# Varying a nanobody against a bacterial peroxiredoxin

The target was a thioredoxin-dependent peroxiredoxin from Alphaproteobacteria: MAKSLKTETYFQPYPAPDFSLASSAGGHVSLGNLKGHWAVLFLYPADNTPTCTQEACAFSEALPEFEKLGAKLYGLSKDSLKDHEKFITKYGLRMPLLSDPDTTAIAAFGSWGEKSLYGRVYMGTDRSTFIIDPQGMIRKEWRKVRIKGHIDEVLNTLKDIQTE

The starting binder was a 120-residue nanobody: DVQLVESGGGLVQPGGSLRLSCAASGFTLSFYDSGWFRQAPGKEREFIGSIFSSDGSTFYAVSEKGRFTISRDNSKNTLYLQMNSLRPEDTAVYYCAAYVAGTGEEDFYWGQGTLVTVSS

The predicted pose of the binder on its target:
């Protein structure tokens, strides 16, 4: 079972896991490349599914707001770069998508887990979002995300953290 | 764009049989897990059975007791539900769904449903 309780009244920052993943924008994106910048990373189950598409489109439309706050925005799923390229083209997505086909980075973020679905146990990605500060520290996480209102919540939280 | 359309519902007497169809358009059905669900008035949606994209195997809810059979015709991009030995409690709206393994129900593609009425 995922973590269910906190004993504190605020989120405790912790180091983001190291990663290096192929990017739809070319090359690789690593935690090292992100240091020196604010970053928002959203992990989603699969390209082209209805809710993942809705989430990706909402983040894409909000990209200018993240840029105004000086934050880089990335999506991350286990899909291949070819799948990401098709997804981007089909919906006009404006942020890079990172490819984790062996799910190593997804697991390192604690977002790879068992799902029981209609008589079969699957491994799948838990929809998650992370704010990573310029020192590579996770400053906020959302796990098992429901997307209604989520992008606005992430933007507001980023603003609050940046003014601490 | 992506669409699932169920058909074949109707009125049937107890002990009878029906075959439901679910025609997929806008995507290749065999690349997805897919299955059949039903919802009787005032009840939660109930799983009937599924067919898996990975190996074509089927899985059925225990309550079906071998009365229902799921099949897929890839050349017609269509999923089927053969229902035998129907009972009044099988009266419901029947839905097909397609989905990527490891996603939740919020990411399923759903049909609009077809009504099956089993009158005693």
């Amino acid at each position: 079972m995922a973590k269910s309780l906190k004993t504190e009244t605020y989120f405790q920052p912790y180091p983001a896991p190291d990663f290096s993943l192929a990017s739809s924008a070319g090359g690789h994106v690593s935690l090292g490349n992100l240091k020196g910048h604010w970053a928002v990373l959203f992990l989603y189950p699969a390209d082209n599914t209805p809710t993942c598409t809705q989430e990706a489109c909402a983040f894409s439309e909000a990209l200018p707001e993240f840029e105004k706050l000086g934050a880089k925005l990335y999506g991350l799923s286990k899909d291949s770069l070819k799948d990401h390229e098709k997804f981007i083209t089909k919906y006009g997505l404006r942020m890079p998508l990172l490819s984790d086909p062996d799910t190593t980075a997804i697991a390192a973020f604690g977002s790879w887990g068992e799902k029981s679905l209609y008589g079969r146990v699957y491994m799948g990605t838990d929809r998650s979002t992370f704010i990573i500060d310029p020192q590579g520290m996770i400053r906020k996480e959302w796990r098992k995300v429901r997307i209604k209102g989520h992008i606005d919540e992430v933007l507001n939280t980023l603003k609050d953290i940046q003014t601490e | 764009d992506v669409q699932l359309v169920e058909s074949g519902g109707g009125l049937v007497q107890p002990g009878g049989s029906l075959r439901l169809s679910c025609a997929a358009s806008g995507f290749t059905l065999s690349f997805y897990d897919s299955g059949w669900f039903r919802q009787a008035p005032g009840k939660e949606r109930e799983f009937i059975g599924s067919i898996f994209s990975s190996d074509g195997s089927t899985f059925y809810a225990v309550s079906e007791k071998g009365r229902f059979t799921i099949s897929r015709d890839n050349s017609k991009n269509t999923l089927y539900l053969q229902m035998n030995s129907l009972r009044p409690e099988d009266t419901a709206v029947y839905y097909c769904a397609a989905y990527v393994a490891g996603t939740g129900e919020e990411d399923f593609y759903w049909g609009q449903g077809t009504l099956v009425t089993v009158s005693s």

The site had two parts. In one, a target loop (P45 to T49) entered a helix (P50 to C52) near R127, facing the binder's CDR3. In the other, target Y118 and G119 formed a turn between strands carrying L117, R120 and Y122, met by all three CDRs and framework residues F37 and F47.

All structures and outcomes here were computed, not measured in an assay. Numbering is sequential along each chain, not by an antibody scheme, and residues below belong to the binder unless marked as the target's.

## 1. D55E/G102I

Once D55E/G102I was introduced, the predicted interaction weakened. In CDR2, D55 had formed a salt bridge with target R120, while G102 in CDR3 had grazed target K115 and Y122 to T125. The variant could not be placed reliably, but isoleucine may have crowded a space suited to glycine.

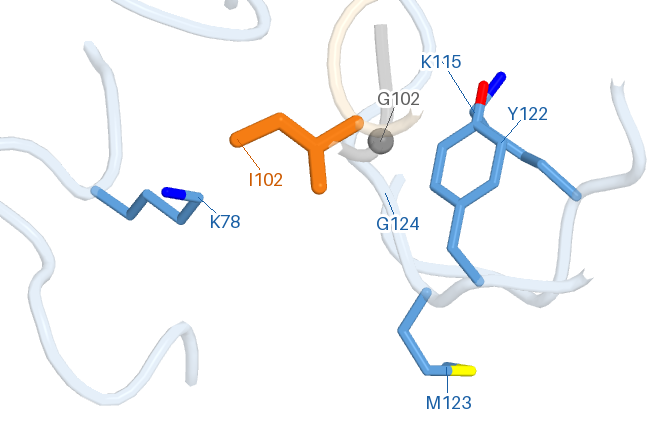
G102I beside target K115, Y122, M123 and G124, with the old side chain gray, the new one orange and target residues blue. These views use one predicted model apiece and draw its polar contacts as dashes; the text counts only contacts that most of the models share.

## 2. S54W/E105F

The S54W/E105F variant was expected to bind far less tightly than the start. S54 in CDR2 had only brushed target R120, whereas E105 in CDR3 had packed against and hydrogen-bonded to target Y118. No dependable complex emerged. Phenylalanine's inability to make that bond and tryptophan's bulk were both plausible causes.

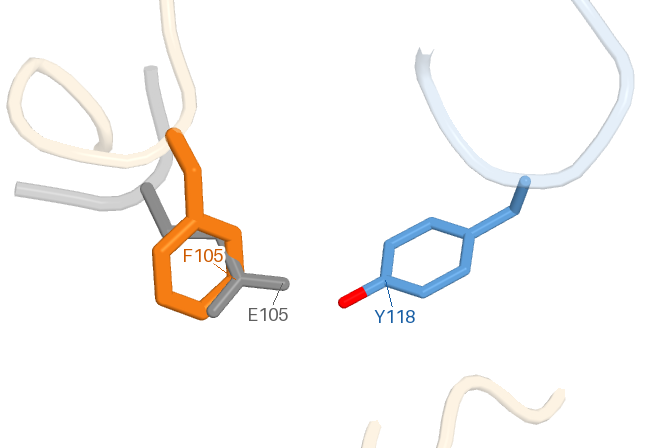
E105F beside target Y118.

## 3. F52D/S54D

F52D/S54D was predicted to leave binding about unchanged and was not kept. In CDR2, F52 had rested against target R120; D52 formed a salt bridge with it instead, while D54 made no lasting contact. D55 lost its own bridge, and F59 left target Y118 and G119, so gains and losses may have cancelled.

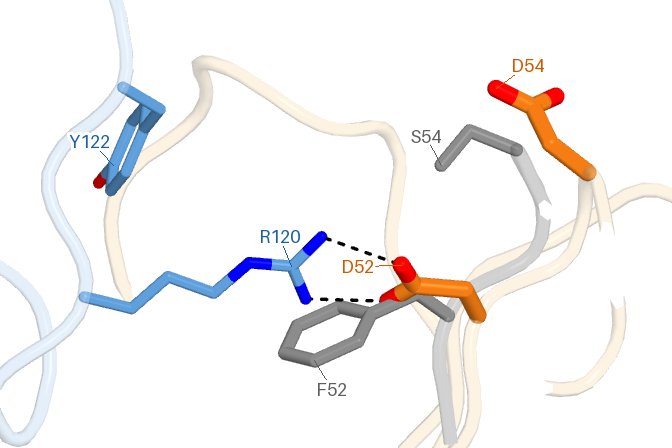
F52D/S54D with target R120 and Y122.

## 4. Y99W/F108K

With Y99W/F108K in CDR3, the modelled interaction persisted essentially unaltered, so the start was retained. Position 99 shifted its packing from target L117 to Y118. F108 had touched both, whereas K108 touched only target Y118 and hydrogen-bonded to it. E105 lost its hold on that tyrosine, suggesting an exchange of partners with little net gain.

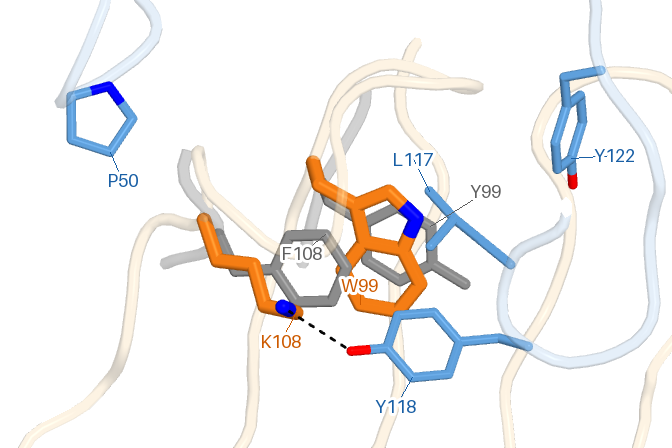
Y99W/F108K with target P50, L117, Y118 and Y122.

## 5. A101F/F108A

The A101F/F108A variant was expected to bind less tightly than the start. In CDR3, A101 had lain against target Y122, and F108 against target L117 and Y118. The new arrangement was uncertain: phenylalanine may have overfilled the first position, or alanine left a gap at the second.

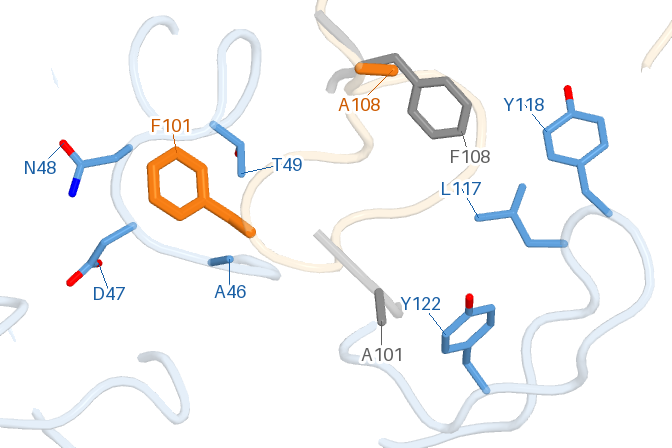
A101F/F108A laid onto the earlier design's pose, near target T49, L117, Y118 and Y122.

## 6. F52M/D107A

F52M/D107A was predicted to weaken binding. F52 had contacted target R120. D107 in CDR3 had hydrogen-bonded to target T49 and the backbone of T51 and C52, and formed a salt bridge with target R127. A carboxylate suits the exposed backbone amides at the start of a helix, so its removal was a likely cost, although no reliable structure showed this.

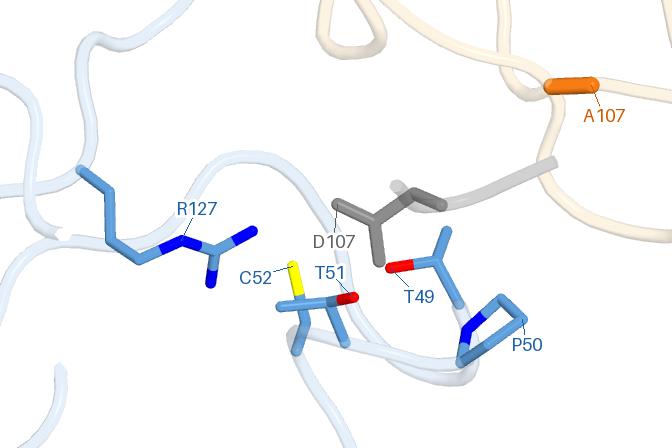
D107A laid onto the earlier design's pose, with target T49 to C52 and R127.

## 7. D107N/Y109I

Once D107N/Y109I was introduced into CDR3, the computed interaction weakened. Asparagine removed the charge facing target R127. Isoleucine replaced a tyrosine that had packed against target P50 and hydrogen-bonded to the backbone of target N48. Either loss could have mattered, and the new contacts remained unresolved.

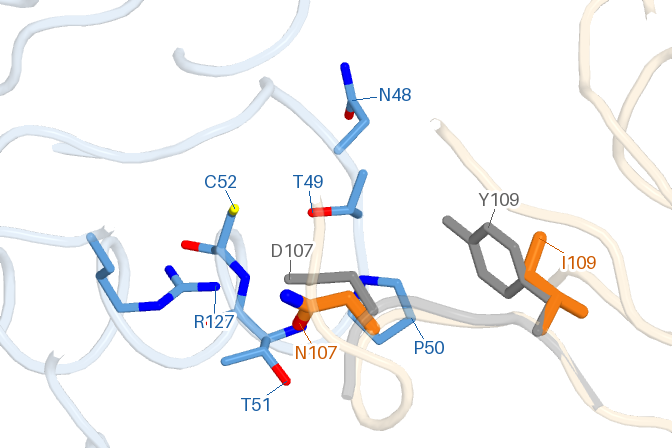
D107N/Y109I laid onto the earlier design's pose, with target N48 to C52 and R127.

## 8. F59Y/Y99W

The F59Y/Y99W variant was expected to bind more tightly than the start and became the best design so far. In CDR2, Y59 kept phenylalanine's contacts with target Y118 and G119. Position 99 moved from target L117 to Y118, and V100 lost contact with target T49. The larger tryptophan ring may have covered the turn better, but Y99W had brought no net gain in variant 4, so neither mutation could be credited alone.

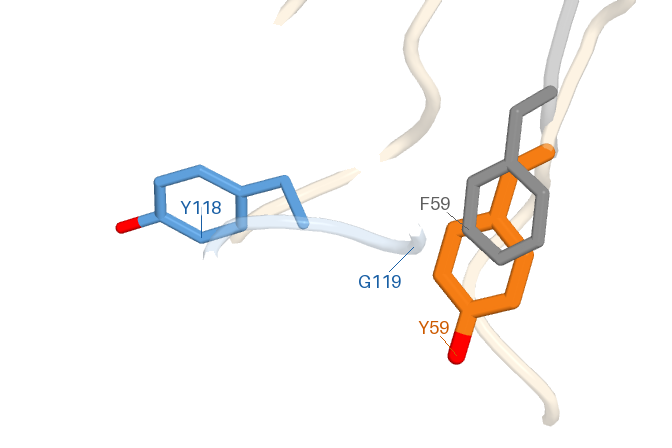
F59Y beside target Y118 and G119.

## 9. F52K/T103M

On this new background, F52K/T103M was predicted to weaken binding greatly. F52 had packed against target G119 and R120, and T103 in CDR3 against target P45. No trustworthy placement was found. Lysine may have repelled the arginine, or methionine may have been too long to fit beside the proline.

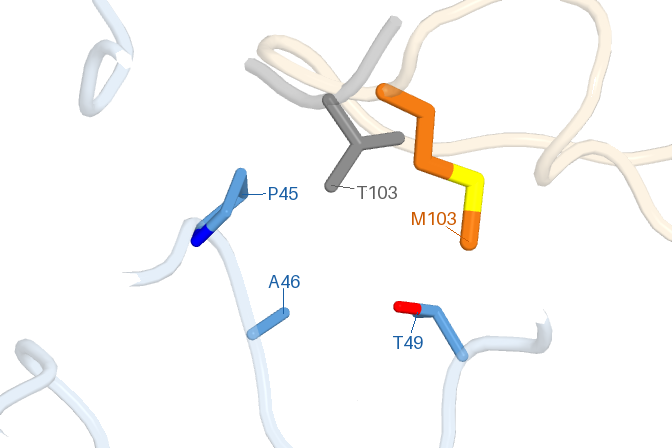
T103M laid onto the earlier design's pose, near target P45, A46 and T49.

## 10. A101D/D107N

With A101D/D107N, the predicted interaction weakened sharply. The pair put a charge where A101's methyl group had met target Y122 and removed the charge that had paired with target R127. Burying an unpartnered carboxylate is costly and may have contributed, although the variant's geometry was uncertain.

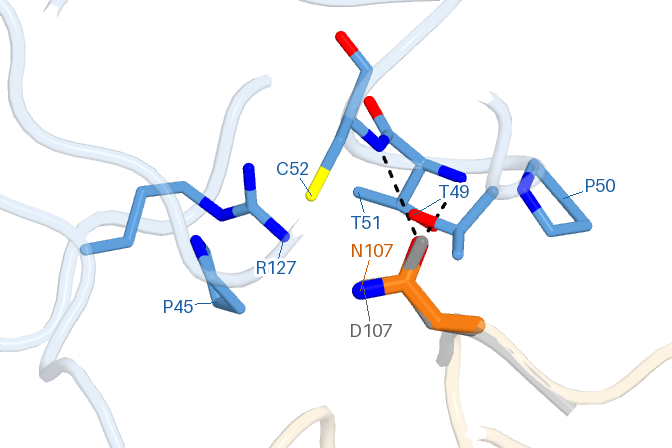
D107N with target P45, T49 to C52 and R127.

## 11. Y59F/A101G

The Y59F/A101G variant was expected to bind far less tightly than the best design so far. It removed a hydroxyl from the ring beside target Y118 and G119, and a methyl group from beside target Y122. The complex could not be modelled with confidence, but glycine may have both sacrificed packing and loosened CDR3.

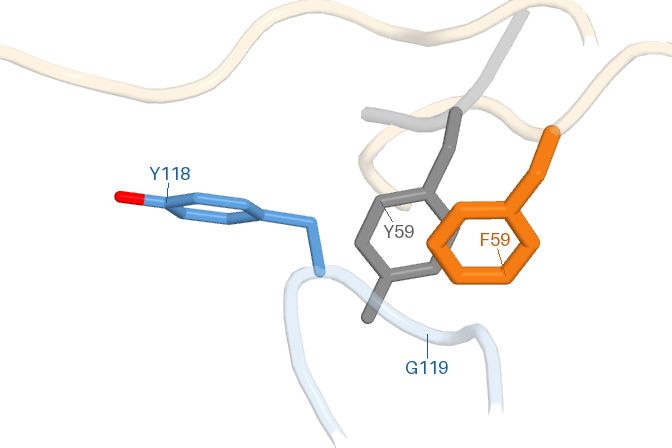
Y59F beside target Y118 and G119.

## 12. F52D/Y59F

F52D/Y59F was predicted to weaken binding. Position 52 traded packing against target G119 and R120 for a salt bridge to the arginine, while ring 59 moved from target Y118 and G119 to R120. S50 lost its hydrogen bond to the backbone of target Y118, and S54 and D55 lost their polar links to target R120. The new bridge apparently failed to repay this rearrangement.

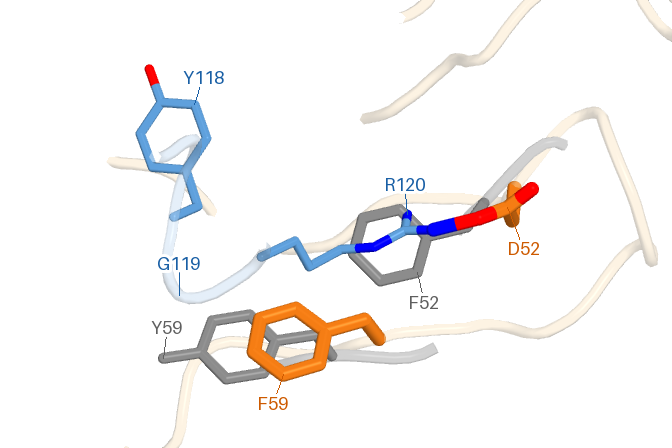
F52D/Y59F with target Y118, G119 and R120.

## 13. Y59F/D107N

Once Y59F/D107N was introduced, the modelled interaction weakened. F59 still lay against target Y118 and G119. N107 preserved the hydrogen bonds to target T49, T51 and C52 but lacked the salt bridge to target R127. This suggested that the charge itself mattered, though the missing hydroxyl at 59 could also have contributed.

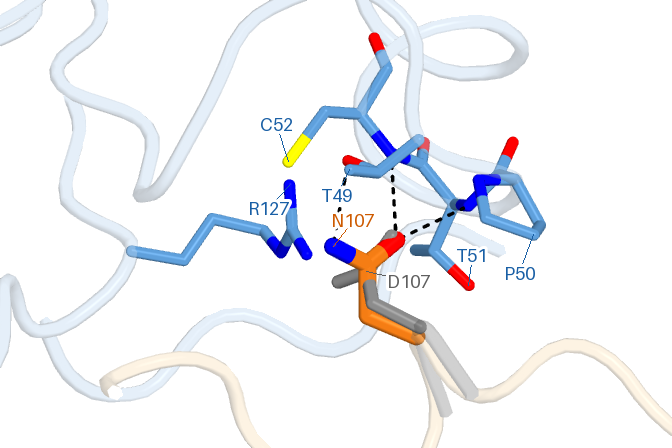
D107N with target T49 to C52 and R127.

## 14. F31R/Y109F

The F31R/Y109F variant was expected to bind more tightly than variant 8 and replaced it as the best design so far. Position 31 in CDR1 made no persistent target contact before or after. F109 gave up the hydrogen bond to target N48 and packed against target T49 as well as P50. That bond therefore seemed dispensable, but improved packing could not be separated from an indirect effect of R31.

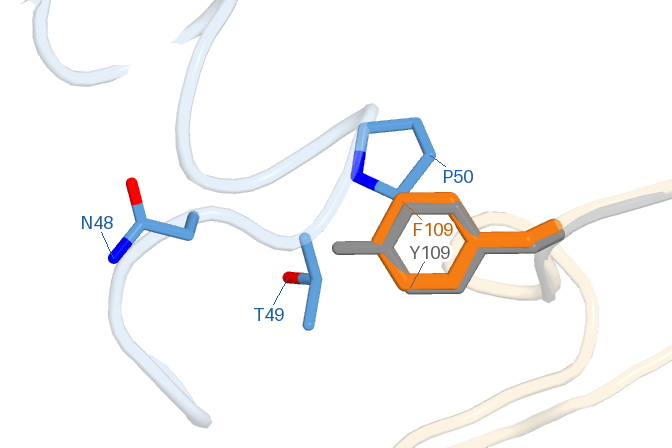
Y109F beside target N48, T49 and P50.

## 15. F52S/F108T

F52S/F108T was predicted to strengthen binding further, and both mutations were carried forward. S52 merely skimmed target R120, where phenylalanine had packed, and the polar contacts of S50, S54 and D55 disappeared. T108 left target L117 but stayed against target Y118 and added a hydrogen bond to it. V100 gained packing with target A46, and E105 with target L117, so the smaller side chains may have let CDR3 settle closer.

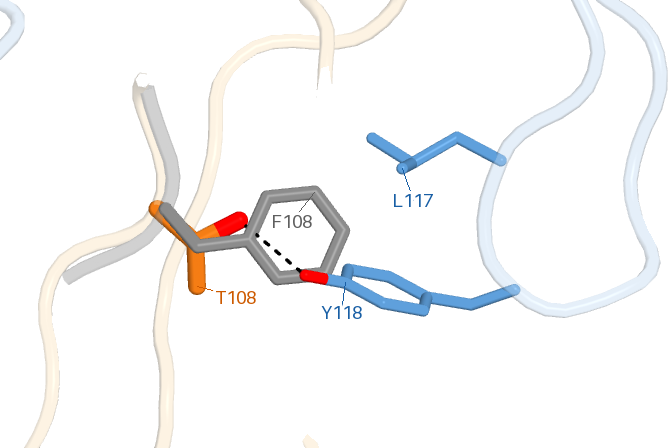
F108T beside target L117 and Y118.

## 16. T58Y/A101W

With T58Y/A101W, the predicted interaction became far weaker than that of variant 15. Position 58 in CDR2 lost its marginal contact with target R120. W101 still packed against target Y122, but D33 in CDR1 exchanged its hydrogen bond to that tyrosine for a salt bridge with target R120. Y59 also left target G119, and E105 left target L117. The bulky tryptophan may have pushed the interface out of register.

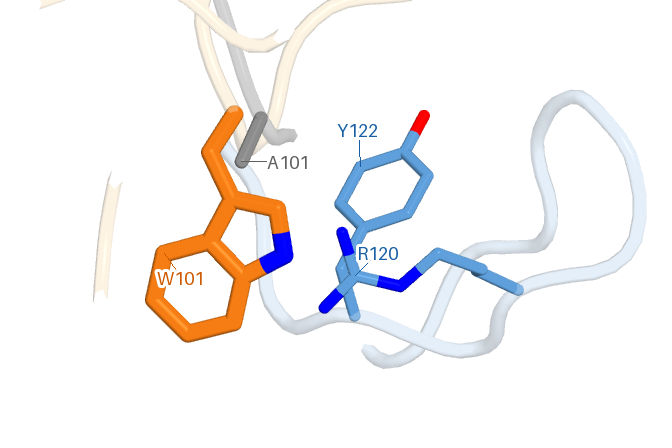
A101W with target R120 and Y122.

## What this target wants from a binder

The best design overall was variant 15, which carried F31R/F52S/F59Y/Y99W/F108T/Y109F. Its interface was modelled with confidence, and it was predicted to bind far better than the start.

Its sequence was: DVQLVESGGGLVQPGGSLRLSCAASGFTLSRYDSGWFRQAPGKEREFIGSISSSDGSTYYAVSEKGRFTISRDNSKNTLYLQMNSLRPEDTAVYYCAAWVAGTGEEDTFWGQGTLVTVSS

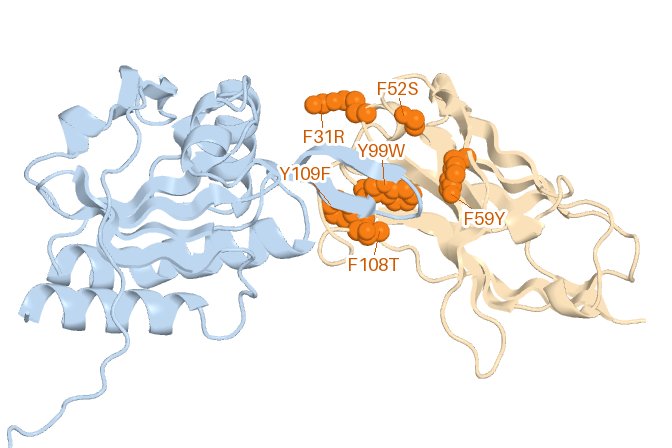
The whole final complex, with the target pale blue, the binder pale orange and side chains that differ from the start as orange spheres.

Because mutations came in pairs, preferences at single positions remained inferences. At the target's helix, the predictions favored aspartate at 107, bonding to the backbone and joining E106 in pairing with target R127. Nearby, they favored phenylalanine at 109 against target T49 and P50.

Around the target's Y118 turn, they favored an aromatic surround of F37, F47, Y59 and W99, completed by E105 and a small hydrogen-bonding threonine at 108. Position 52 needed no ring, as serine served in the best design. Beside target Y122, they favored D33 as a hydrogen-bond partner and a compact A101 and G102.

The changes to avoid, by these predictions, were neutralizing 107, enlarging, charging or removing the side chain at 101, and returning Y59 to phenylalanine. With less evidence, they also disfavored lysine at 52 and large hydrophobic residues at 54, 102, 103 and 105.